# Mutating a minibinder against a bacterial oxidoreductase

The target is an oxidoreductase from Pseudomonadota, or possibly one domain of it.

Target sequence: MSETIAFIVRLPARHDHVRDLEQGLLEVLDAMAGEPDFVTTYLHQPPDDPDTFVLYEVWACSREHFMQHHLGKPYRQAYEAQLPQWLRAERSIEFLDLKRSYHAALAEAA

Starting binder sequence: VSDEGYEYSLSELMGVKVVVMQLIDKFEAGEGDLDELRAALRFLRRAARNVVRRSRSQFVREFDEVIEKVVDEYERKVRRRRGGGR

Folding the sequences together gives this model.
């Protein structure tokens, strides 16, 4: 049975590199969205700290599989090489255990 | 003098891993420089240990474990291709 993992990523950008980080991040996310294990990602900025990007990511794989395969993908190379110069503080990643999920009922047009 | 004062960031570590995976891809295709891959694997292990020893992050600990497994596997495969496993 395939596992599902979730985690929060925080990317505190240097003020003069917020656009650079966002552009690089969106290129990675666009490529990630095509992966078979990808489930969803929400990209946010806190209103009180708009230089920080916050992602909530869900993947249909194990943590080990994600770290071994998805973190090693070639489309991440440019992003990972540039990210240290764009950050004012270290990226944080926090795994979350799923307790429950709720989804709004979708009405189908007849 | 110790390199213990140098601090690799998690981003630097992830970048190194991406490069190492590219070298591994060449190796699996029967190409590439075996000495280069062996050196890159050793560097990746050292960088990961540098990051994990300073971190309290569960992510970093698990990432280090994955890196150790990958490095062990490919050091073994490189030895076999160089004839070390005859």
């Amino acid at each position: 049975m395939s596992e599902t993992i979730a985690f929060i990523v925080r990317l505190p950008a240097r003020h003069d590199h917020v656009r650079d980080l966002e552009q690089g991040l969106l290129e990675v996310l666009d490529a990630m969205a095509g992966e078979p294990d990808f489930v969803t990602t929400y990209l946010h900025q806190p209103p009180d700290d708009p230089d920080t990007f916050v992602l909530y990511e869900v993947w249909a794989c194990s943590r080990e599989h994600f770290m071994q395969h998805h973190l090693g993908k070639p489309y991440r190379q440019a992003y990972e090489a540039q990210l240290p110069q764009w950050l004012r503080a270290e990226r944080s990643i926090e795994f979350l255990d799923l307790k429950r999920s709720y989804h709004a009922a979708l009405a189908e047009a007849a | 003098v110790s390199d213990e004062g140098y601090e690799y960031s998690l981003s630097e570590l992830m970048g190194v891993k991406v490069v190492v995976m590219q070298l591994i891809d060449k190796f699996e295709a029967g190409e590439g420089d075996l000495d280069e891959l062996r050196a890159a694997l050793r560097f990746l292990r050292r960088a990961a240990r540098n990051v994990v020893r300073r971190s309290r992050s569960q992510f970093v600990r698990e990432f280090d474990e994955v890196i150790e497994k990958v490095v062990d596997e490919y050091e073994r495969k490189v030895r076999r291709r160089r004839g070390g496993g005859r």

All structures and binding effects described here are computed predictions, and none is an experimental measurement.

## The contact faces of helices 1 and 3

What happens when Q22N shortens a side chain on the binder's helix 1? In the starting design, our template, Q22 hydrogen-bonds to target Q77. Predicted binding is about the same, and the template stays. N22 only grazes target P74 and Q77, which suggests that the hydrogen bond contributes little.

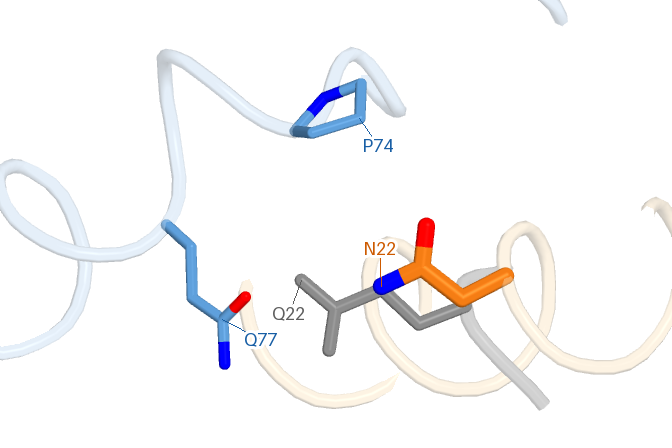
Q22N beside target P74 and Q77, with the old side chain in gray, the new one in orange and target residues in blue. Only one of the repeated predictions is pictured each time, with dashes for its possible hydrogen bonds; the text goes by what most predictions agree on, which may be fewer bonds.

How does the binder respond to M14E with F59L? M14 on helix 1 rests against target E80 and R91, while F59 on helix 3 sits among target M67, L71, I93 and F95. Predicted affinity falls sharply, and the pair is dropped. The mutant has no reliable modelled pose. A negative charge near target E80 or a less well filled hydrophobic patch could each be responsible.

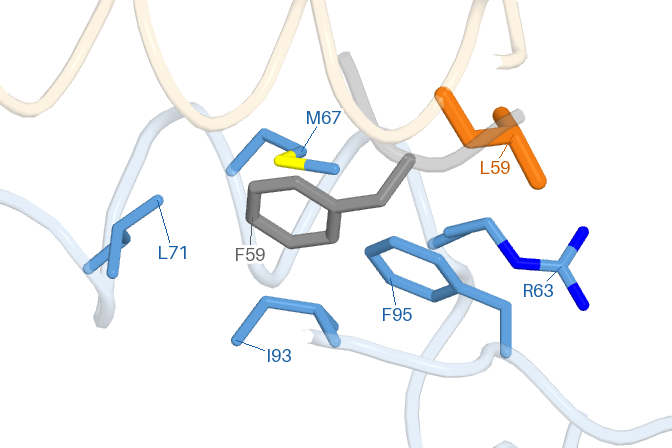
F59L with target R63, M67, L71, I93 and F95.

What about L10M together with E62Y? The backbone of L10 on helix 1 hydrogen-bonds to target E90, and E62 on helix 3 forms a salt bridge with target R63 while touching M67. This mutant is predicted to bind far worse and is set aside. Its placement is uncertain. Tyrosine cannot supply the charge for that bridge, though L10M may share the blame.

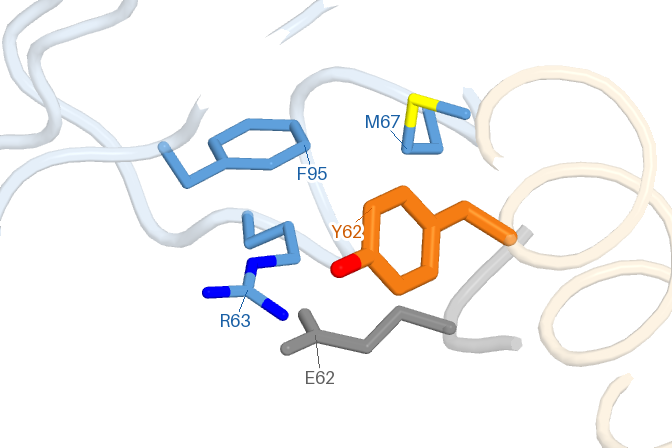
E62Y near target R63, M67 and F95.

Do Q58M and F63Y, both on helix 3, make a difference? Q58 just brushes target R63, and F63 lies against target M67 and L71. The pair is computed to be strongly unfavorable, so the template stands. With no trustworthy pose, the contacts cannot explain the loss or assign it to either mutation.

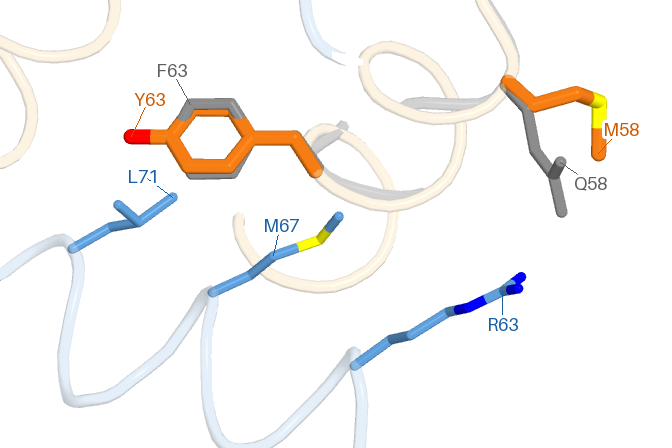
F63Y and Q58M laid onto the template's pose, with target R63, M67 and L71.

What if S11A accompanies Q22N? On helix 1, S11 touches target L83 and P84 and hydrogen-bonds to R91, while Q22 bonds to target Q77. Predicted binding is much weaker, and neither mutation is kept. No dependable pose emerges. Since Q22N alone changes little, the likelier cause is S11A, which removes a polar partner for target R91.

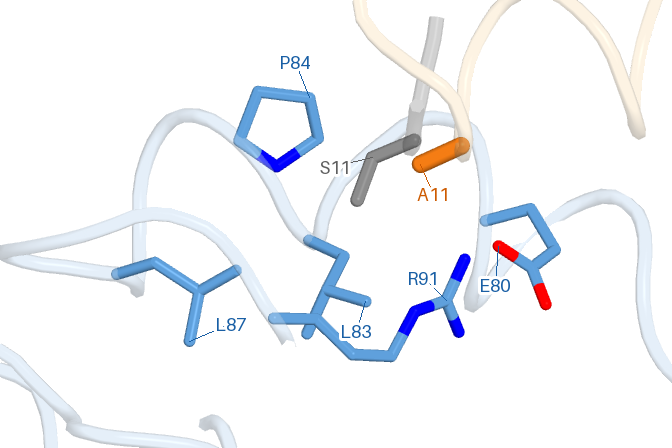
S11A among target E80, L83, P84, L87 and R91.

How do M21T and F59Y fare together? M21 on helix 1 lightly touches target Q68 and G72, and F59 occupies the target patch of M67, L71, I93 and F95. Predicted affinity falls steeply, leaving the template in place. The mutant cannot be positioned with confidence. Burying a hydroxyl in that oily patch may be costly, but threonine also suits a helix less well than methionine.

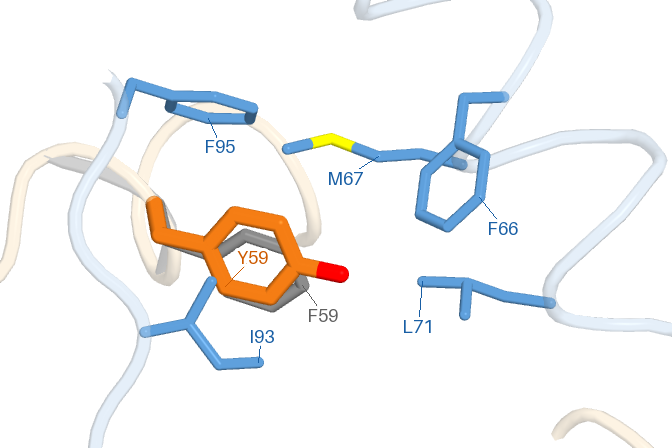
F59Y overlaid on the template's pose, with target F66, M67, L71, I93 and F95.

## Charged and polar neighbors on the target

What comes of changing two salt-bridging residues with E62M and K69R? On helix 3, E62 pairs with target R63 and touches M67, while K69 pairs with target E64. The mutant is predicted to bind worse and is not kept. Its pose is unresolved. Arginine preserves a charge and methionine removes one, making E62M the more natural suspect, though this pair cannot prove it.

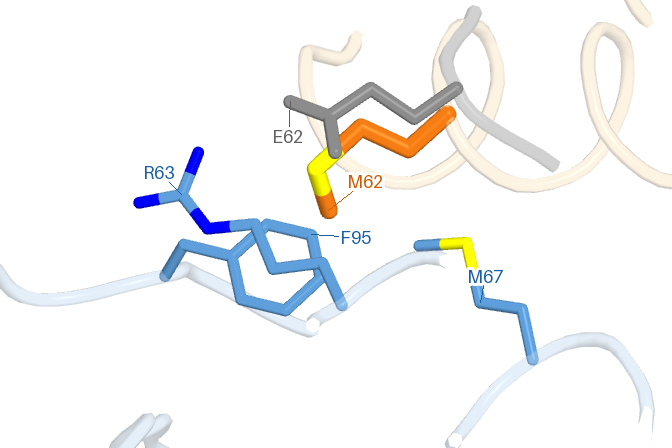
E62M laid onto the template's pose beside target R63, M67 and F95.

What does M14D do by itself? The binder's methionine lies against target E80 and R91. The mutation is computed to be highly unfavorable and is discarded. There is no credible pose to inspect, but aspartate plausibly gives up nonpolar contact while bringing a negative charge toward target E80. That reading also fits the mutant containing M14E.

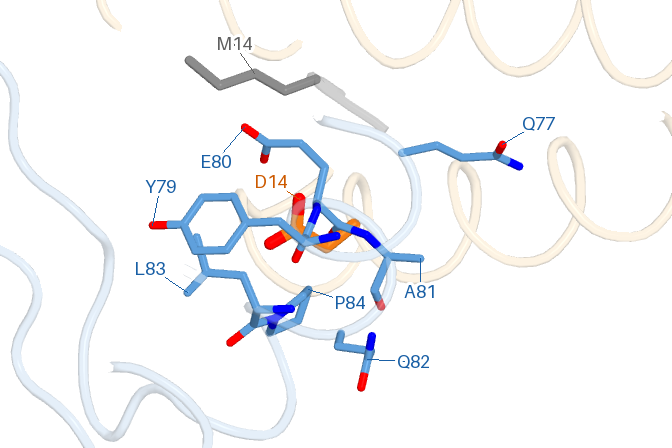
M14D overlaid on the template's pose, with target Q77, Y79, E80, A81, Q82, L83 and P84.

Does Q58E matter, given that the binder's Q58 only skims target R63? Predicted affinity holds roughly level, and the template is unchanged. E58 still makes only glancing contact, while binder K17 gains contact with target Q68. Opposite charges apparently offer little when they engage so loosely.

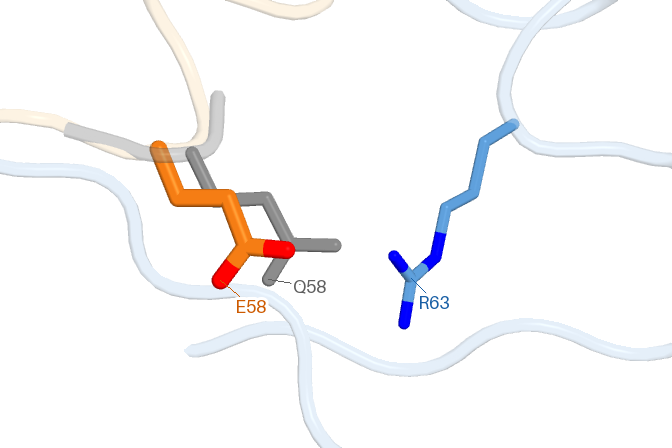
Q58E next to target R63.

And what of Q22E, which puts an acid in place of the amide bonded to target Q77? The mutant is predicted to bind about as well, so Q22 stays. E22 brushes target P74, and binder M14 picks up contact with target L71. As with Q22N, the bond to target Q77 looks dispensable.

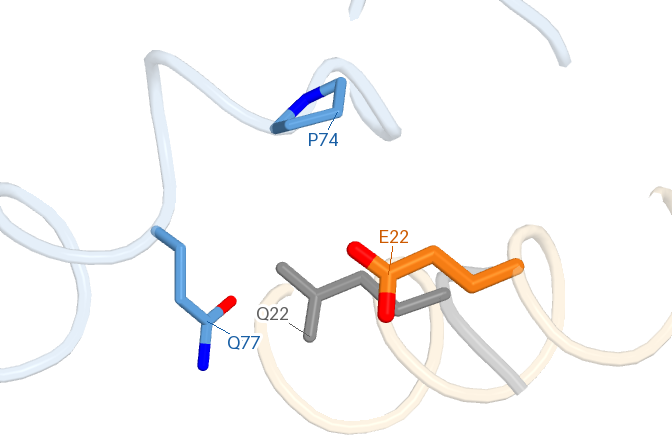
Q22E with target P74 and Q77.

## Around target E64 to G72, and positions off the interface

What follows from K17F on helix 1? The lysine hydrogen-bonds to the backbone of target M67 and Q68. Predicted binding is far stronger, and this mutant becomes the template.

F17 settles against target L71 and G72. Binder M14 gains contact with target L71 and I93, and binder M21 with target G72. In exchange, the binder loses the contacts of S11 with target P84 and M14 with target E80, along with Q22's bond to target Q77. The ring probably completes a hydrophobic cluster around target L71 that is worth more than the lysine's hydrogen bonds.

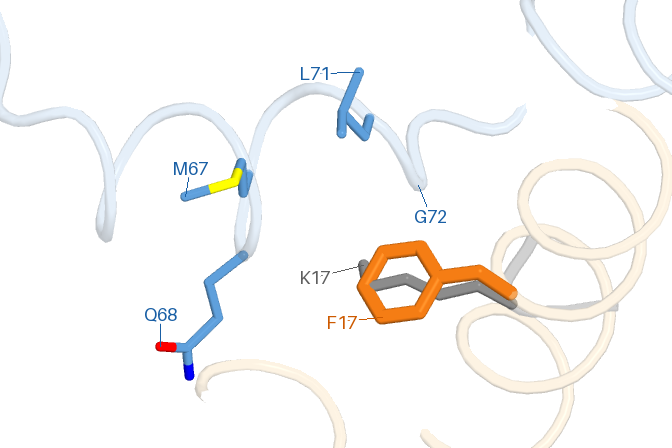
K17F beside target M67, Q68, L71 and G72.

With F17 in place, what does K69R do alone? The binder's K69 forms a salt bridge with target E64. Predicted binding hardly moves, and the lysine is retained. R69 keeps the bridge and also leans against target E64, so either positive side chain seems to serve. This adds to the suspicion around E62M, although that pair was tested on the earlier template.

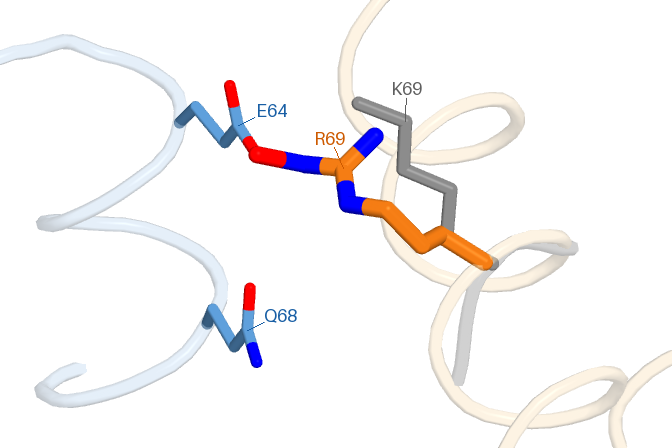
K69R near target E64 and Q68.

What about the aromatic swaps Y8F and F17Y? Y8, in a binder loop, has no lasting target contact, while F17 covers target L71 and G72. The pair is computed to be roughly neutral and is not adopted. F8 likewise stays unengaged. Y17 keeps the ring's contacts and adds a hydrogen bond to the backbone of target M67, suggesting that the ring matters more than the hydroxyl.

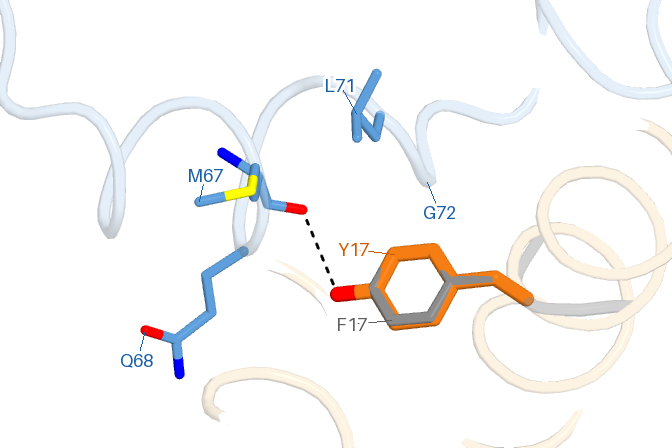
F17Y with target M67, Q68, L71 and G72.

Is there any effect from F43L on helix 2, where the binder's F43 makes no sustained contact with the target? Predicted affinity is essentially unchanged, and the template keeps F43. L43 also stays out of the interface, which probably explains the indifference.

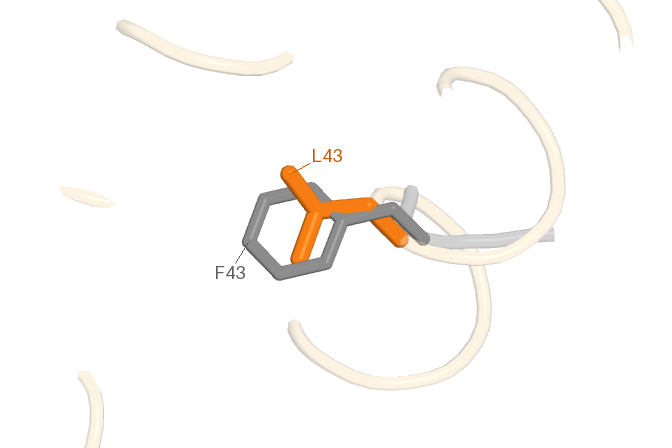
F43L, with no target residue near enough to be drawn.

## The target's loops and the helix bearing R63

How does Q22I combine with S57A? In the current template, Q22 hydrogen-bonds to the backbone of target G72 and rests on P74, while S57, in a binder loop, grazes target I93. The mutant is predicted to bind much worse and is dropped. No convincing pose is found. Isoleucine lacks the polar group of the tolerated asparagine and glutamate, but alanine could equally be disturbing the binder's loop.

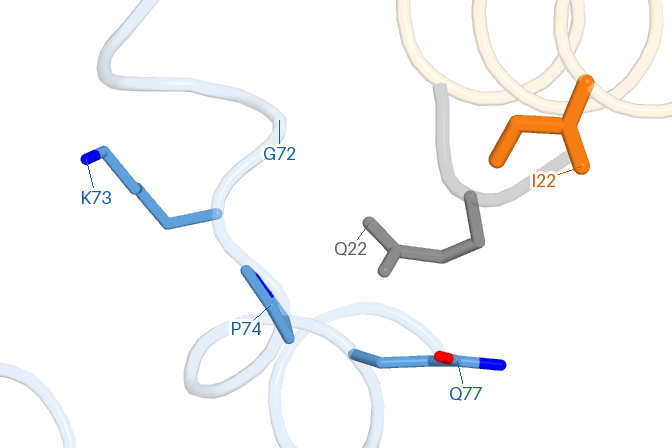
Q22I laid onto the template's pose, with target G72, K73, P74 and Q77.

What happens with the adjacent mutations E62R and F63A? Binder E62 bridges to target R63 and touches M67 and F95, and binder F63 meets target M67 and L71. Predicted affinity falls a long way, so both original residues stay. The bound arrangement is unclear. Repulsion from target R63 and the loss of a large hydrophobic ring are both plausible costs.

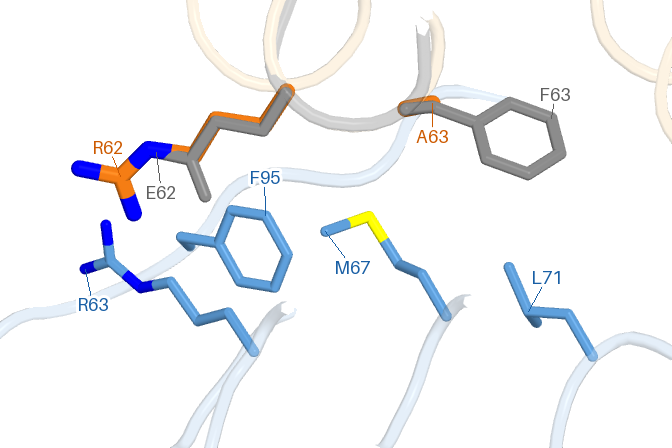
E62R and F63A overlaid on the template's pose, with target R63, M67, L71 and F95.

Where do S9D and E62T lead? S9, in a binder loop, makes faint contact with target E90, while E62 engages target R63, M67 and F95. The combination is computed to be very unfavorable and is left behind. Without a reliable pose, the reasons are guesses: threonine cannot form the salt bridge, and aspartate may repel target E90.

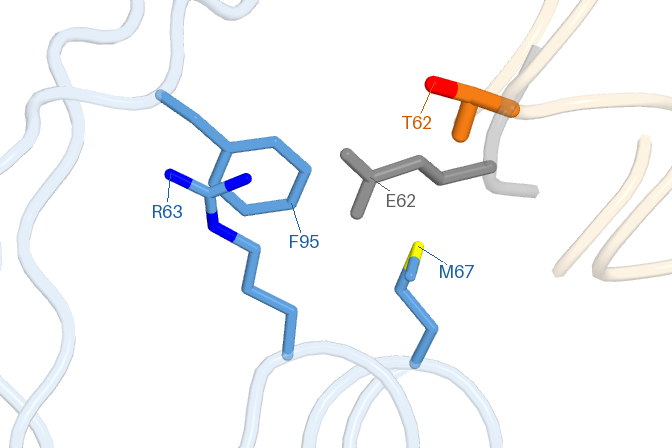
E62T laid onto the template's pose near target R63, M67 and F95.

What does V66K bring to helix 3? The valine nestles against target E64, M67 and Q68. Predicted binding is weaker, and V66 remains. K66 keeps those neighbors and adds a salt bridge to target E64 and a hydrogen bond to Q68. Elsewhere, binder E12 reaches target P84, while binder V70 loses touch with target Q68. Stripping water from the lysine may cost more than its new bonds repay.

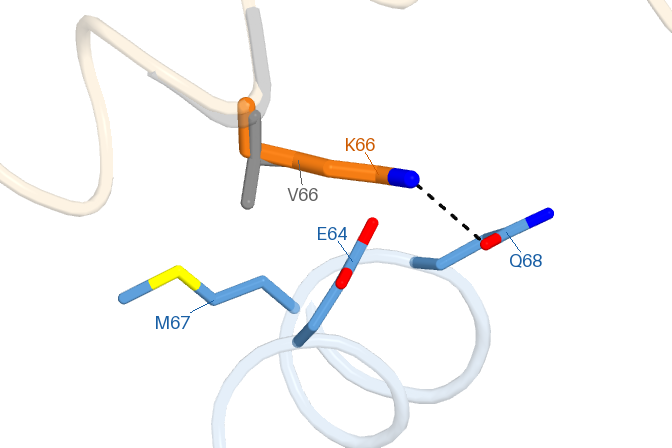
V66K among target E64, M67 and Q68.

How does S11D fare alongside F63Y? The binder's S11 now hydrogen-bonds to target E90 and R91, and F63 lies against target M67 and L71. Predicted affinity rises, and this mutant becomes the template.

D11 sits against target L87 and R91, forming a salt bridge with R91 and a hydrogen bond to its backbone, despite the like charge of target E90 nearby. Y63 keeps the phenylalanine's contacts. The salt bridge is an appealing explanation, but neither mutation is tested alone. F63Y also appears in the much poorer mutant with Q58M, so its own effect remains open.

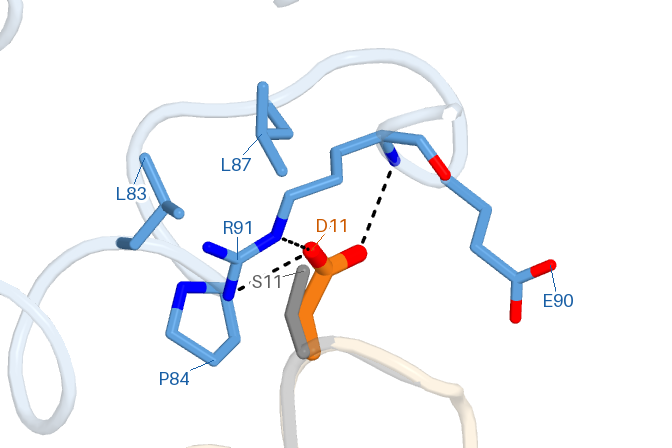
S11D with target L83, P84, L87, E90 and R91.

## What this target wants from a binder

The best design overall carries S11D, F63Y and K17F. It is predicted to bind far better than the start, and its interface is modelled with confidence.

Final binder sequence: VSDEGYEYSLDELMGVFVVVMQLIDKFEAGEGDLDELRAALRFLRRAARNVVRRSRSQFVREYDEVIEKVVDEYERKVRRRRGGGR

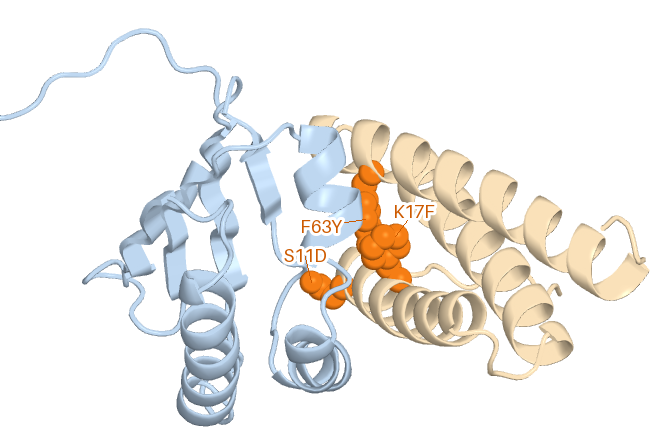
The final complex, with the target in pale blue, the binder in pale orange and side chains that differ from the start as orange spheres.

The predictions favor a hydrophobic center, with binder M14, F17, F59 and Y63 surrounding target L71 and extending to M67, I93 and F95. The clearest lesson is an aromatic ring at binder position 17, where phenylalanine or tyrosine serves. Binder V18 and M21 continue the packing over target G72, as V66 and V70 do over target Q68.

Around that center, the predictions favor matched charges: binder D11 for target R91, binder E62 for target R63, and lysine or arginine at binder position 69 for target E64. Binder positions 22 and 58 accept similar polar residues, at least in the starting design, and position 43 accepts leucine.

They disfavor an acid at binder position 14 and lysine at 66. Replacing binder F59 or E62, or putting alanine at 11 or 63, also looks risky, as does Q22I with S57A, though that evidence comes from paired mutations. Added polar contacts do not guarantee stronger predicted binding, and they seem most useful when the hydrophobic packing stays intact.